# Side-chain changes in an antibody Fv against HPr

The site on the phosphocarrier protein HPr from Eubacteriales posed a mixed chemical problem: a largely helical surface where acidic and basic side chains lay among neutral polar groups and exposed hydrophobic residues. A binder had to cover the nonpolar parts while giving partners to the polar groups it buried.

Target sequence: MKEFTYQIREQNGIHARPAAQLVKEAQKFSSDLTVEKDGRSANLKKLFALMALNVRCGDKVVLSVSGPDEQNAMQSLKTFFQEYL

Starting Fv: VH: EVQLVQSGAEVKKPGASVKVSCKASGYTFTDYFMYWVRQAPGQGLEWIGEILPVIGYTNFNEKFKSRATLTVDTSTSTAYLELSSLRSEDTAVYYCARDDGDDYWGQGTLVTVSS VL: DIQMTQSPSSLSASVGDRVTITCKASQNVYLYLAWFQQKPGKAPKGLIYSASSLQSGVPSRFSGSGSGTDFTLTISSLQPEDFATYYCQQDFYLPWTFGQGTKVEIK

In silico complex, binder last:
């Protein structure tokens, strides 16, 4: 299991465009991928669950990855957040 | 079992439009991106664009954006690529594919553009 | 657009050979690199995602490595069914782009 904490810099938060691309990236991996905000979690492979978290600019989120490809999955998610969020 | 079944070959004249269908089965159609790739005879692969059916979200290669339309019909689990203002260089096999780490591809649809 | 350059463009090899194909990206694409196999008259088939992760059902003789701009696909012991054309693709920067392909032929 891998964890990564990140503070969102994107002005509009995780809005529909980056949310769709993040879900696409998450769906590549066989690992379980979740994002947590304020004690609520969402499966990163499900668009509506992710959007329901209403992640905004300045929010801190925790990414959790567990599974056979967790190393690559975490690195890919870190890159996505750092470059686009 | 995931399957993507495409519509049959098309012959078109320059300036016409073509609409290729891709019927999906064996998975939750609305949850995954469907993307479109083409391959001209003897050539490599070229990405056209993608759609996420649950919200109709699309991205396009700018080369095709003015002429390509991606749509879905969620009631039939079918994706569509429409390409307008066809030219001879649009002659290619057009593929649909699901993009989720376990790639599944349609069988391809040959579109021939000739006068 | 990110240009993906494969080397070599073609190669001849015998069954049992170790085959190495390289893919260079014109810009850093991190781990956002996939490898595909295509046989004549067939649709492409995904082999590797995220630079080094093996697609389900792909034999373990296939492996991927690299990050950033330099990537390698290796077939440790070539089998008769491996004679095909191989493509890399990046999907970090739009538009998603493919390499020009590497044809692996029987010697």
């Amino acid at each position: 299991m891998k964890e990564f904490t990140y503070q969102i810099r994107e002005q509009n938060g995780i809005h529909a465009r980056p949310a769709a691309q993040l879900v696409k990236e998450a769906q590549k991996f066989s690992s379980d991928l979740t994002v947590e905000k304020d004690g609520r979690s969402a499966n990163l492979k499900k668009l509506f669950a992710l959007m329901a978290l209403n992640v905004r600019c300045g929010d801190k989120v925790v990414l959790s990855v567990s599974g056979p490809d967790e190393q690559n999955a975490m690195q890919s998610l870190k890159t996505f957040f750092q470059e686009y969020l | 079992e995931v399957q993507l079944v495409q519509s049959g070959a098309e012959v078109k004249k320059p300036g016409a439009s073509v609409k290729v269908s891709c019927k999906a089965s064996g998975y939750t159609f609305t949850d995954y991106f469907m993307y479109w790739v083409r391959q001209a005879p003897g050539q490599g692969l070229e990405w056209i664009g993608e759609i996420l059916p649950v919200i109709g979200y699309t991205n396009f290669n700018e080369k095709f954006k003015s002429r390509a339309t991606l749509t879905v019909d969620t009631s039939t689990s079918t994706a569509y690529l429409e390409l307008s203002s066809l030219r001879s260089e649009d002659t290619a096999v057009y593929y649909c594919a699901r993009d989720d780490g376990d790639d599944y591809w349609g069988q391809g649809t040959l579109v021939t553009v000739s006068s | 657009d990110i240009q993906m350059t494969q080397s070599p463009s073609s190669l001849s090899a015998s069954v049992g050979d170790r085959v190495t194909i390289t893919c260079k990206a014109s810009q850093n694409v991190y781990l956002y690199l996939a490898w595909f196999q295509q046989k004549p008259g067939k649709a492409p088939k995904g082999l590797i995602y995220s630079a080094s992760s093996l697609q389900s059902g792909v034999p373990s003789r296939f492996s991927g490595s690299g990050s950033g701009t330099d990537f390698t696909l290796t077939i440790s012991s070539l089998q008769p069914e491996d004679f095909a054309t191989y493509y890399c693709q990046q999907d970090f920067y739009l538009p998603w782009t493919f390499g020009q392909g590497t044809k692996v032929e029987i010697k």

Every structure and binding effect described here was predicted by computation, not measured. Binder residues carry H: (heavy chain) or L: (light chain), target residues have no prefix, and numbering is sequential along each chain. Each trial was built on and compared with the reference, the best design up to that point.

## Trial 1

Changing H:Tyr57 to Phe and L:Tyr32 to Phe was predicted to be strongly damaging. H:Tyr57 had rested against Arg17 and Ala20, while L:Tyr32, in CDR-L1, had contacted Glu25 and Thr79 and hydrogen-bonded to Ser76. No reliable pose emerged, so loss of the hydroxyl near Ser76 was only a possible cause.

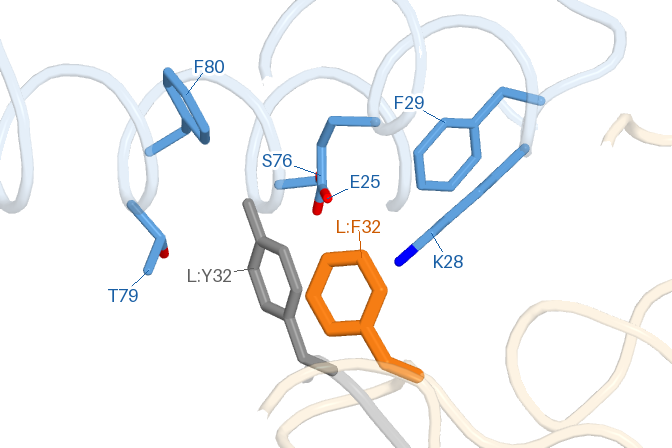
L:Tyr32 to Phe near Glu25, Ser76 and Thr79, with the old side chain gray, the new one orange and target residues blue. Only one of the repeated predictions is pictured each time, with dashes for its possible hydrogen bonds; the discussion ignores those that don't recur across predictions.

## Trial 2

H:Tyr57 to Phe, L:Tyr30 to Lys and L:Tyr32 to Phe were together predicted to be severely damaging. L:Tyr30 had touched Thr79 and hydrogen-bonded to Glu83. Lysine could in principle pair with that glutamate, but it did not rescue the two phenylalanines, and the binding geometry remained uncertain.

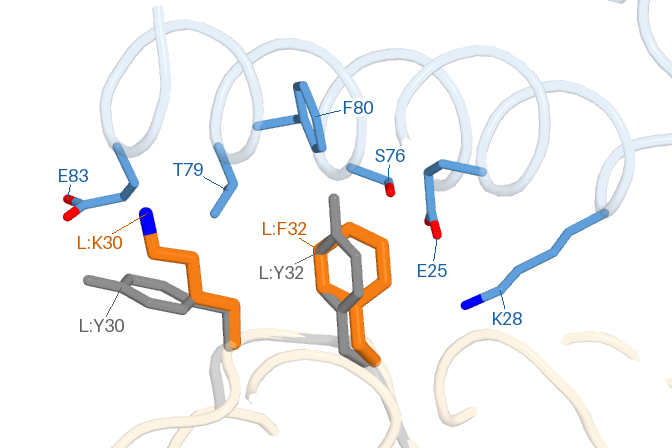
L:Tyr32 to Phe and L:Tyr30 to Lys, overlaid on the earlier pose near Ser76 and Glu83.

## Trial 3

The combination of H:Tyr32 to Phe and H:Glu50 to Gln was predicted to be highly damaging. H:Tyr32 had lain against Gln27, and H:Glu50 had formed a hydrogen bond to Gln21 and a salt bridge to Lys24. Neutralizing that charge may have mattered, although the variant could not be placed reliably.

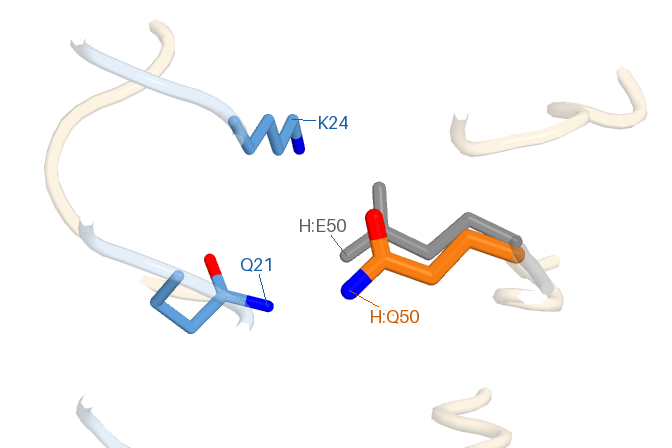
H:Glu50 to Gln, overlaid on the earlier pose beside Gln21 and Lys24.

## Trial 4

Changing H:Asp99 to Leu and L:Tyr93 to Arg was predicted to be advantageous. In CDR-H3, leucine gave up a salt bridge to Lys24 and found no stable partner. In CDR-L3, arginine grazed Glu83 and Tyr84, where tyrosine had grazed Tyr84, and L:Phe92 lost contact with Thr79. These contacts did not explain the gain. Both changes entered the reference.

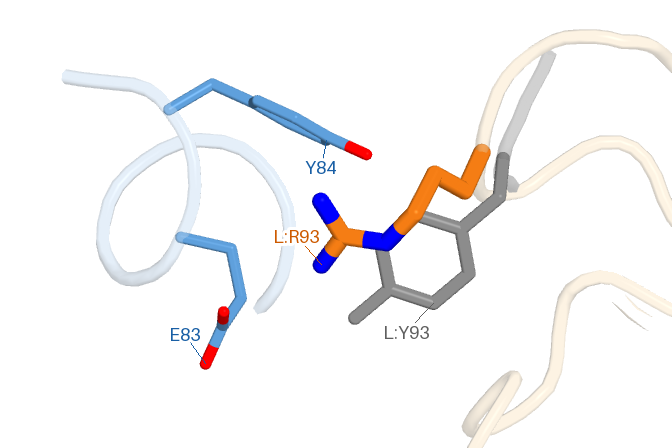
L:Tyr93 to Arg beside Glu83 and Tyr84.

## Trial 5

H:Val54 to Leu, paired with L:Tyr30 to His, was predicted to be advantageous, and both were kept. In CDR-H2, the longer leucine reached Leu47 as well as Phe48, plausibly covering this hydrophobic patch better. Histidine retained Thr79 but let go of Glu83. Neither change was tested alone.

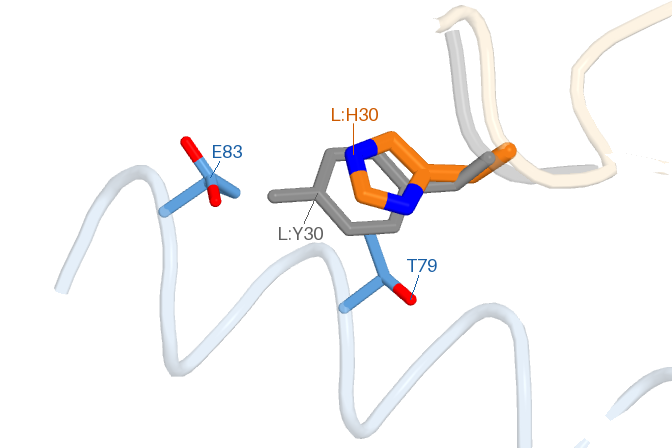
L:Tyr30 to His beside Thr79 and Glu83.

## Trial 6

Together, L:Tyr32 to Ala and L:Asp91 to Thr were predicted to be strongly damaging. Alanine lacked the ring and hydroxyl that had engaged Glu25, Thr79 and Ser76. Threonine removed a negative charge near Glu25, but that charge had also paired with Lys28. No dependable pose was obtained.

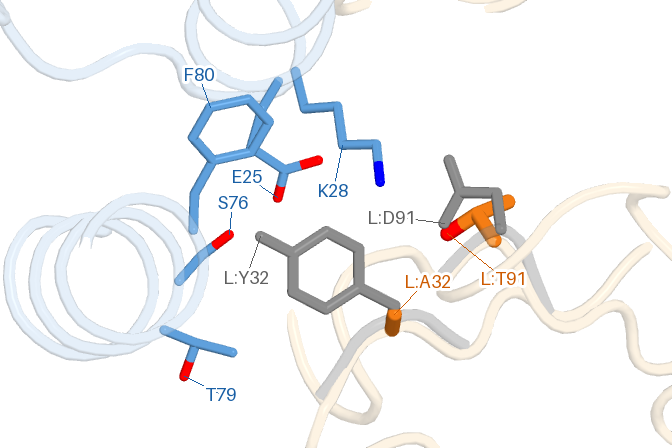
L:Tyr32 to Ala and L:Asp91 to Thr, overlaid on the earlier pose near Glu25, Lys28 and Ser76.

## Trial 7

A variant with H:Asp31 to Ser and L:Tyr32 to His was predicted to be severely damaging. Serine, in CDR-H1, preserved the backbone hydrogen bond to Gln27 but not the salt bridge to Lys46. Histidine hydrogen-bonded to Glu25 while losing Ser76 and Thr79. The new bond apparently could not offset these losses.

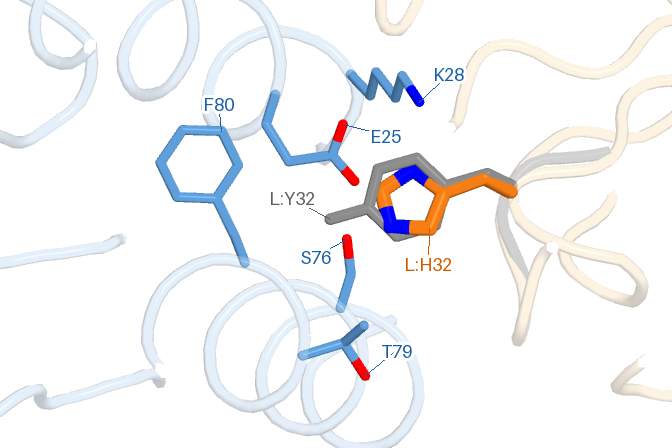
L:Tyr32 to His among Glu25, Ser76 and Thr79.

## Trial 8

Changing H:Ile55 to Val and L:Tyr32 to Val was predicted to be highly damaging. H:Val55 kept Leu47 but lost Phe48, and L:Val32 only skimmed Glu25 and Lys28, with no bonds to Ser76. Both side chains seemed too short to fill their positions.

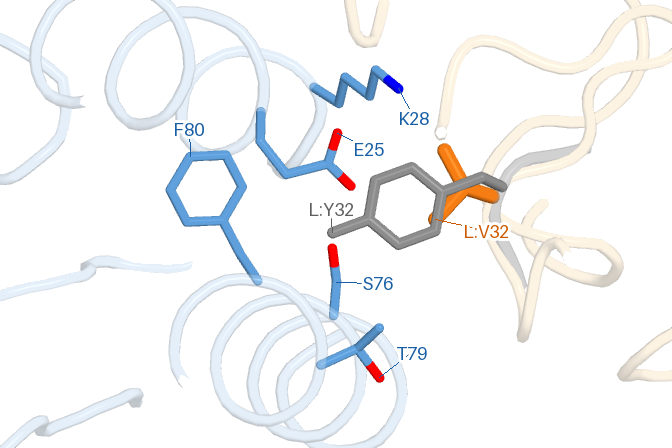
L:Tyr32 to Val near Glu25, Lys28 and Ser76.

## Trial 9

H:Asp31 to Asn with H:Phe33 to Leu was predicted to be strongly damaging. Asparagine traded the Lys46 salt bridge for a hydrogen bond to the Lys45 backbone, and leucine kept Lys24 but lost Ala20. Elsewhere, Lys24 switched its salt bridge from H:Glu50 to L:Asp91 and H:Ile55 left Phe48, suggesting a wider disturbance.

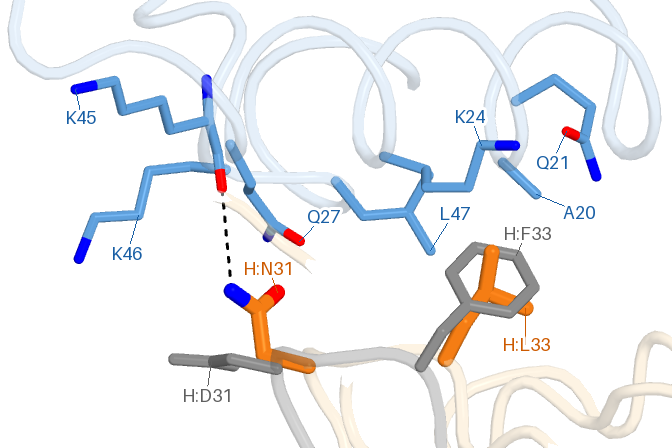
H:Asp31 to Asn and H:Phe33 to Leu with Ala20, Lys24, Lys45 and Lys46.

## Trial 10

Three changes, L:Leu31 to Ile, L:Tyr32 to Val and L:Tyr49 to Phe, were jointly predicted to be severely damaging. Isoleucine still met Gln75, but valine again lost Ser76 and Thr79. At framework position L:49, phenylalanine stayed against Lys28 and Phe29 without the hydrogen bond to Asp69. Losing either tyrosine could have contributed.

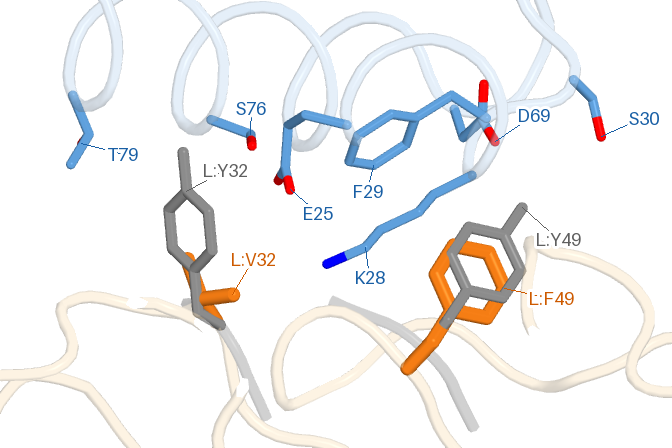
L:Tyr49 to Phe and L:Tyr32 to Val with Lys28, Phe29, Asp69 and Ser76.

## Trial 11

The pairing of H:Tyr32 to Asn and L:Arg93 to Val was predicted to be damaging. Asparagine scarcely reached Gln27, against which the ring had rested, whereas both residues at L:93 only brushed Tyr84. Reduced packing at Gln27 was the more visible explanation, though it was not isolated.

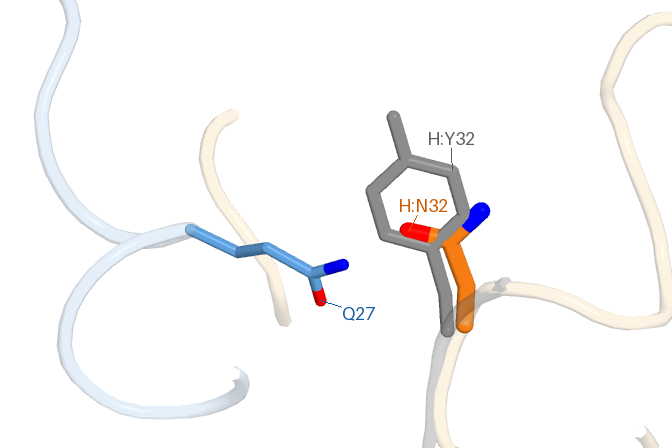
H:Tyr32 to Asn beside Gln27.

## Trial 12

Changing H:Asp100 to Gly, H:Gly101 to Pro and L:Ser53 to Asn was predicted to be advantageous. Asparagine, in CDR-L2, kept the hydrogen bond to Asn72 and added packing against it. Position H:100 lost its close contact with Gln27, leaving both CDR-H3 residues at the fringe of Gln27 and Lys28, although proline may have stiffened the loop. H:Tyr35 gained contact with Lys24, and L:Tyr32 lost one of its two bonds to Ser76. All three changes joined the reference.

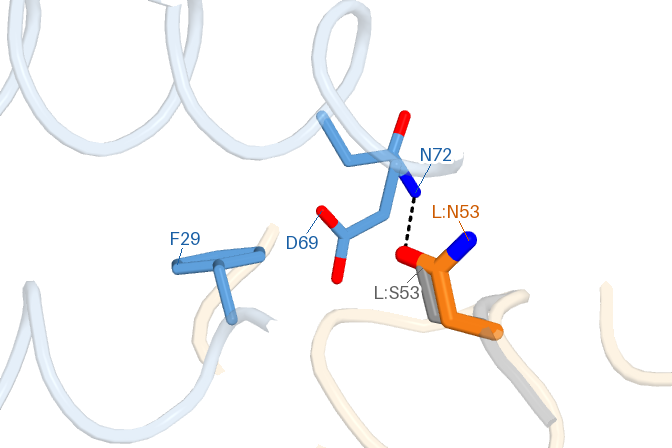
L:Ser53 to Asn near Phe29, Asp69 and Asn72.

## Trial 13

H:Glu50 to Asn and H:Leu54 to Tyr were predicted to be highly damaging in combination. The shorter, neutral asparagine lost both the Gln21 hydrogen bond and the salt bridge to Lys24, which paired with L:Asp91 instead. Tyrosine contacted Phe48 but not Leu47, and H:Ile55 lost Phe48, perhaps displaced by the larger ring.

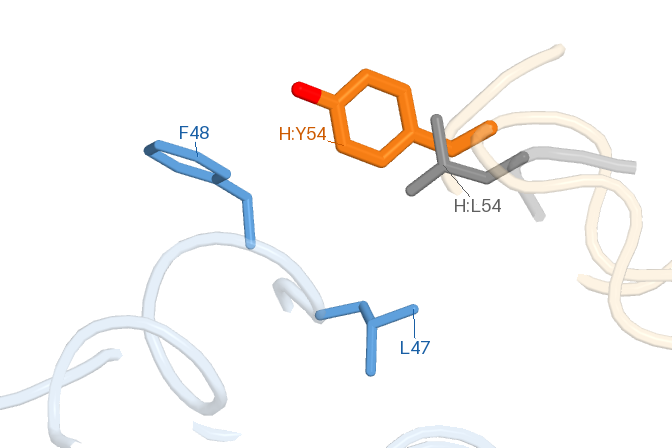
H:Leu54 to Tyr beside Leu47 and Phe48.

## Trial 14

Introduced together, L:Leu31 to Pro and L:Ser52 to Thr were predicted to be strongly damaging. Threonine preserved the hydrogen bond to Asn72, while proline kept Gln75 and exchanged Asn72 for Ser76. Its neighbours L:His30 and L:Tyr32 lost packing against Thr79 and Ser76, respectively, consistent with a distorted CDR-L1. H:Glu50 also lost its bond to Gln21.

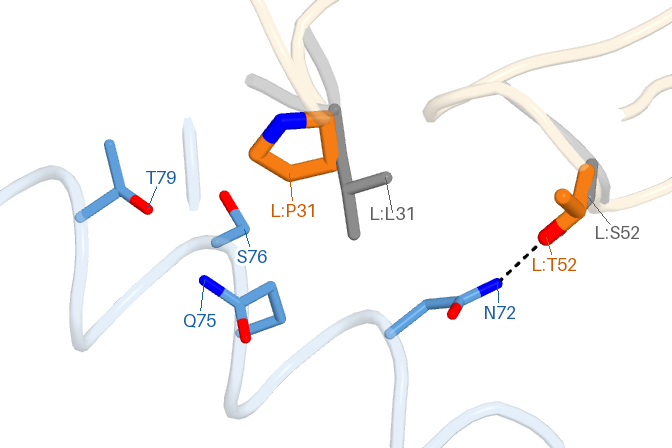
L:Leu31 to Pro and L:Ser52 to Thr with Asn72, Gln75 and Ser76.

## Trial 15

Changing H:Phe33 to Arg and L:Arg93 to Tyr was predicted to be severely damaging. In the reference, H:Phe33 covered Ala20 and Lys24, and L:Arg93 by then formed a salt bridge with Glu83. Neither replacement held a lasting contact, and the pose shifted. Arginine may have been repelled by Lys24, which also lost H:Glu50 and H:Tyr35.

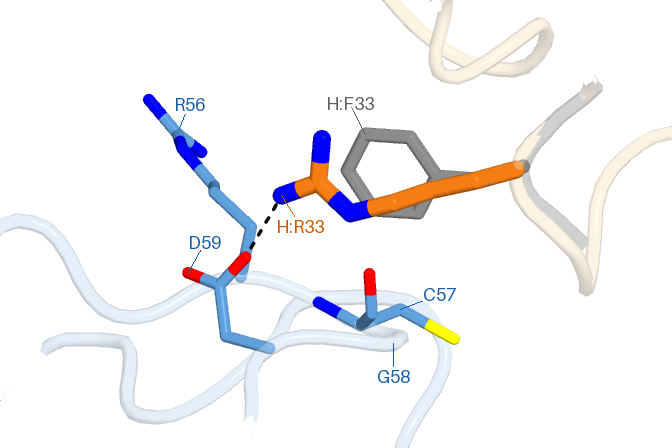
H:Phe33 to Arg, with the old binder overlaid on the new pose near target residues Arg56 through Asp59.

## Trial 16

H:Asp31 to Gln alongside L:Tyr49 to Trp was predicted to be highly damaging. Glutamine still reached Lys46, but with a hydrogen bond in place of the salt bridge. Tryptophan lost Phe29 and Asp69 and only grazed Lys28, suggesting that its bulkier ring fitted poorly.

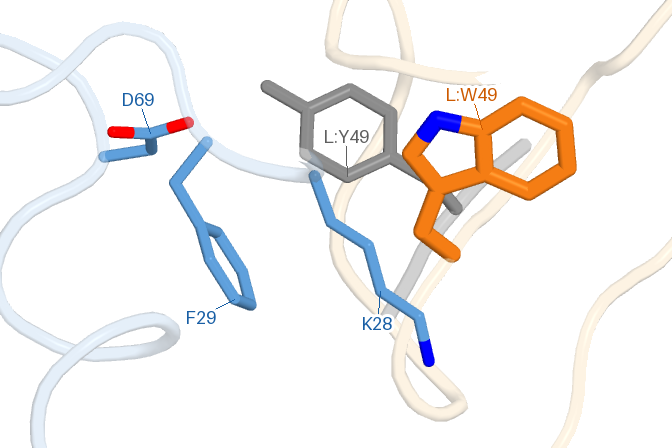
L:Tyr49 to Trp near Lys28, Phe29 and Asp69.

## Trial 17

The set of H:Tyr32 to Phe, L:Tyr49 to His and L:Phe92 to Asp was predicted to be damaging. Phenylalanine maintained contact with Gln27. Histidine stayed against Lys28 and Phe29 but bonded to the Lys28 backbone instead of Asp69. Aspartate hydrogen-bonded to Tyr84, yet gave up packing across Thr79, Glu83 and Tyr84, a plausible cost.

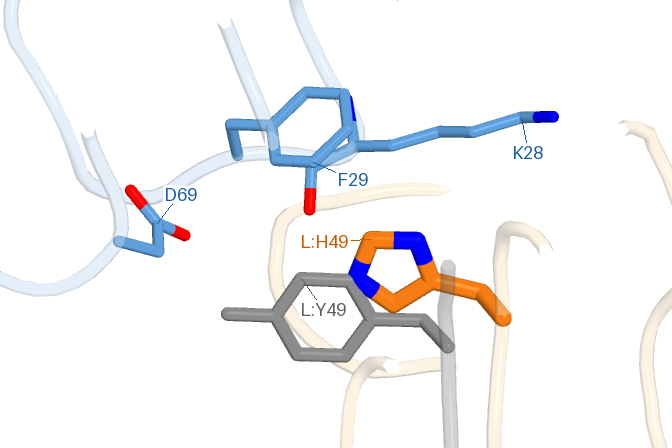
L:Tyr49 to His near Lys28, Phe29 and Asp69.

## The final design and the target's preferences

The best design was the reference from trial 12, predicted to be strongly advantageous relative to the start. It carried H:Val54 to Leu, H:Asp99 to Leu, H:Asp100 to Gly, H:Gly101 to Pro, L:Tyr30 to His, L:Ser53 to Asn and L:Tyr93 to Arg.

Final Fv: VH: EVQLVQSGAEVKKPGASVKVSCKASGYTFTDYFMYWVRQAPGQGLEWIGEILPLIGYTNFNEKFKSRATLTVDTSTSTAYLELSSLRSEDTAVYYCARLGPDDYWGQGTLVTVSS VL: DIQMTQSPSSLSASVGDRVTITCKASQNVHLYLAWFQQKPGKAPKGLIYSASNLQSGVPSRFSGSGSGTDFTLTISSLQPEDFATYYCQQDFRLPWTFGQGTKVEIK

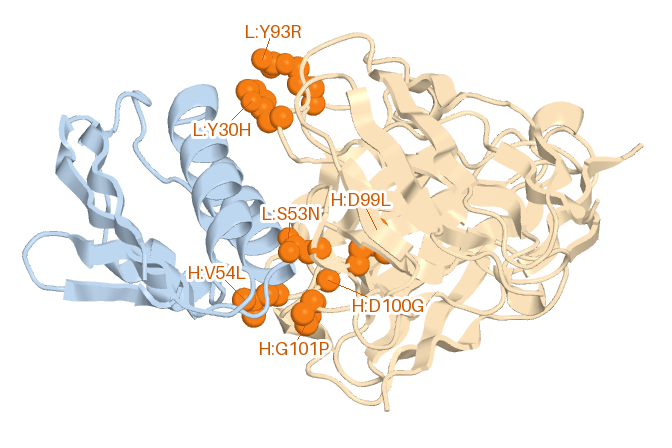
The final complex, with the target pale blue, the binder pale orange and side chains that differ from the start as orange spheres.

Because changes always came in groups, preferences at single positions remained inferences. On the heavy chain, the predictions favored acids at H:31 and H:50 opposite Lys46 and Lys24, aromatic rings at H:32 against Gln27 and at H:33 over Ala20 and Lys24, and large aliphatic residues at H:54 and H:55 across Leu47 and Phe48. CDR-H3 needed little direct contact.

On the light chain, they favored tyrosines at L:32 and L:49, which combined packing with hydrogen bonds to Ser76 and Asp69. Around these lay leucine at L:31, small polar CDR-L2 residues at Asn72, aspartate at L:91 facing Lys28, phenylalanine at L:92 against Tyr84 and arginine at L:93 near Glu83. The predictions disfavored variants that replaced either tyrosine, neutralized H:Asp31 or H:Glu50, shortened H:Ile55, or placed proline at L:31 or a positive charge at H:33.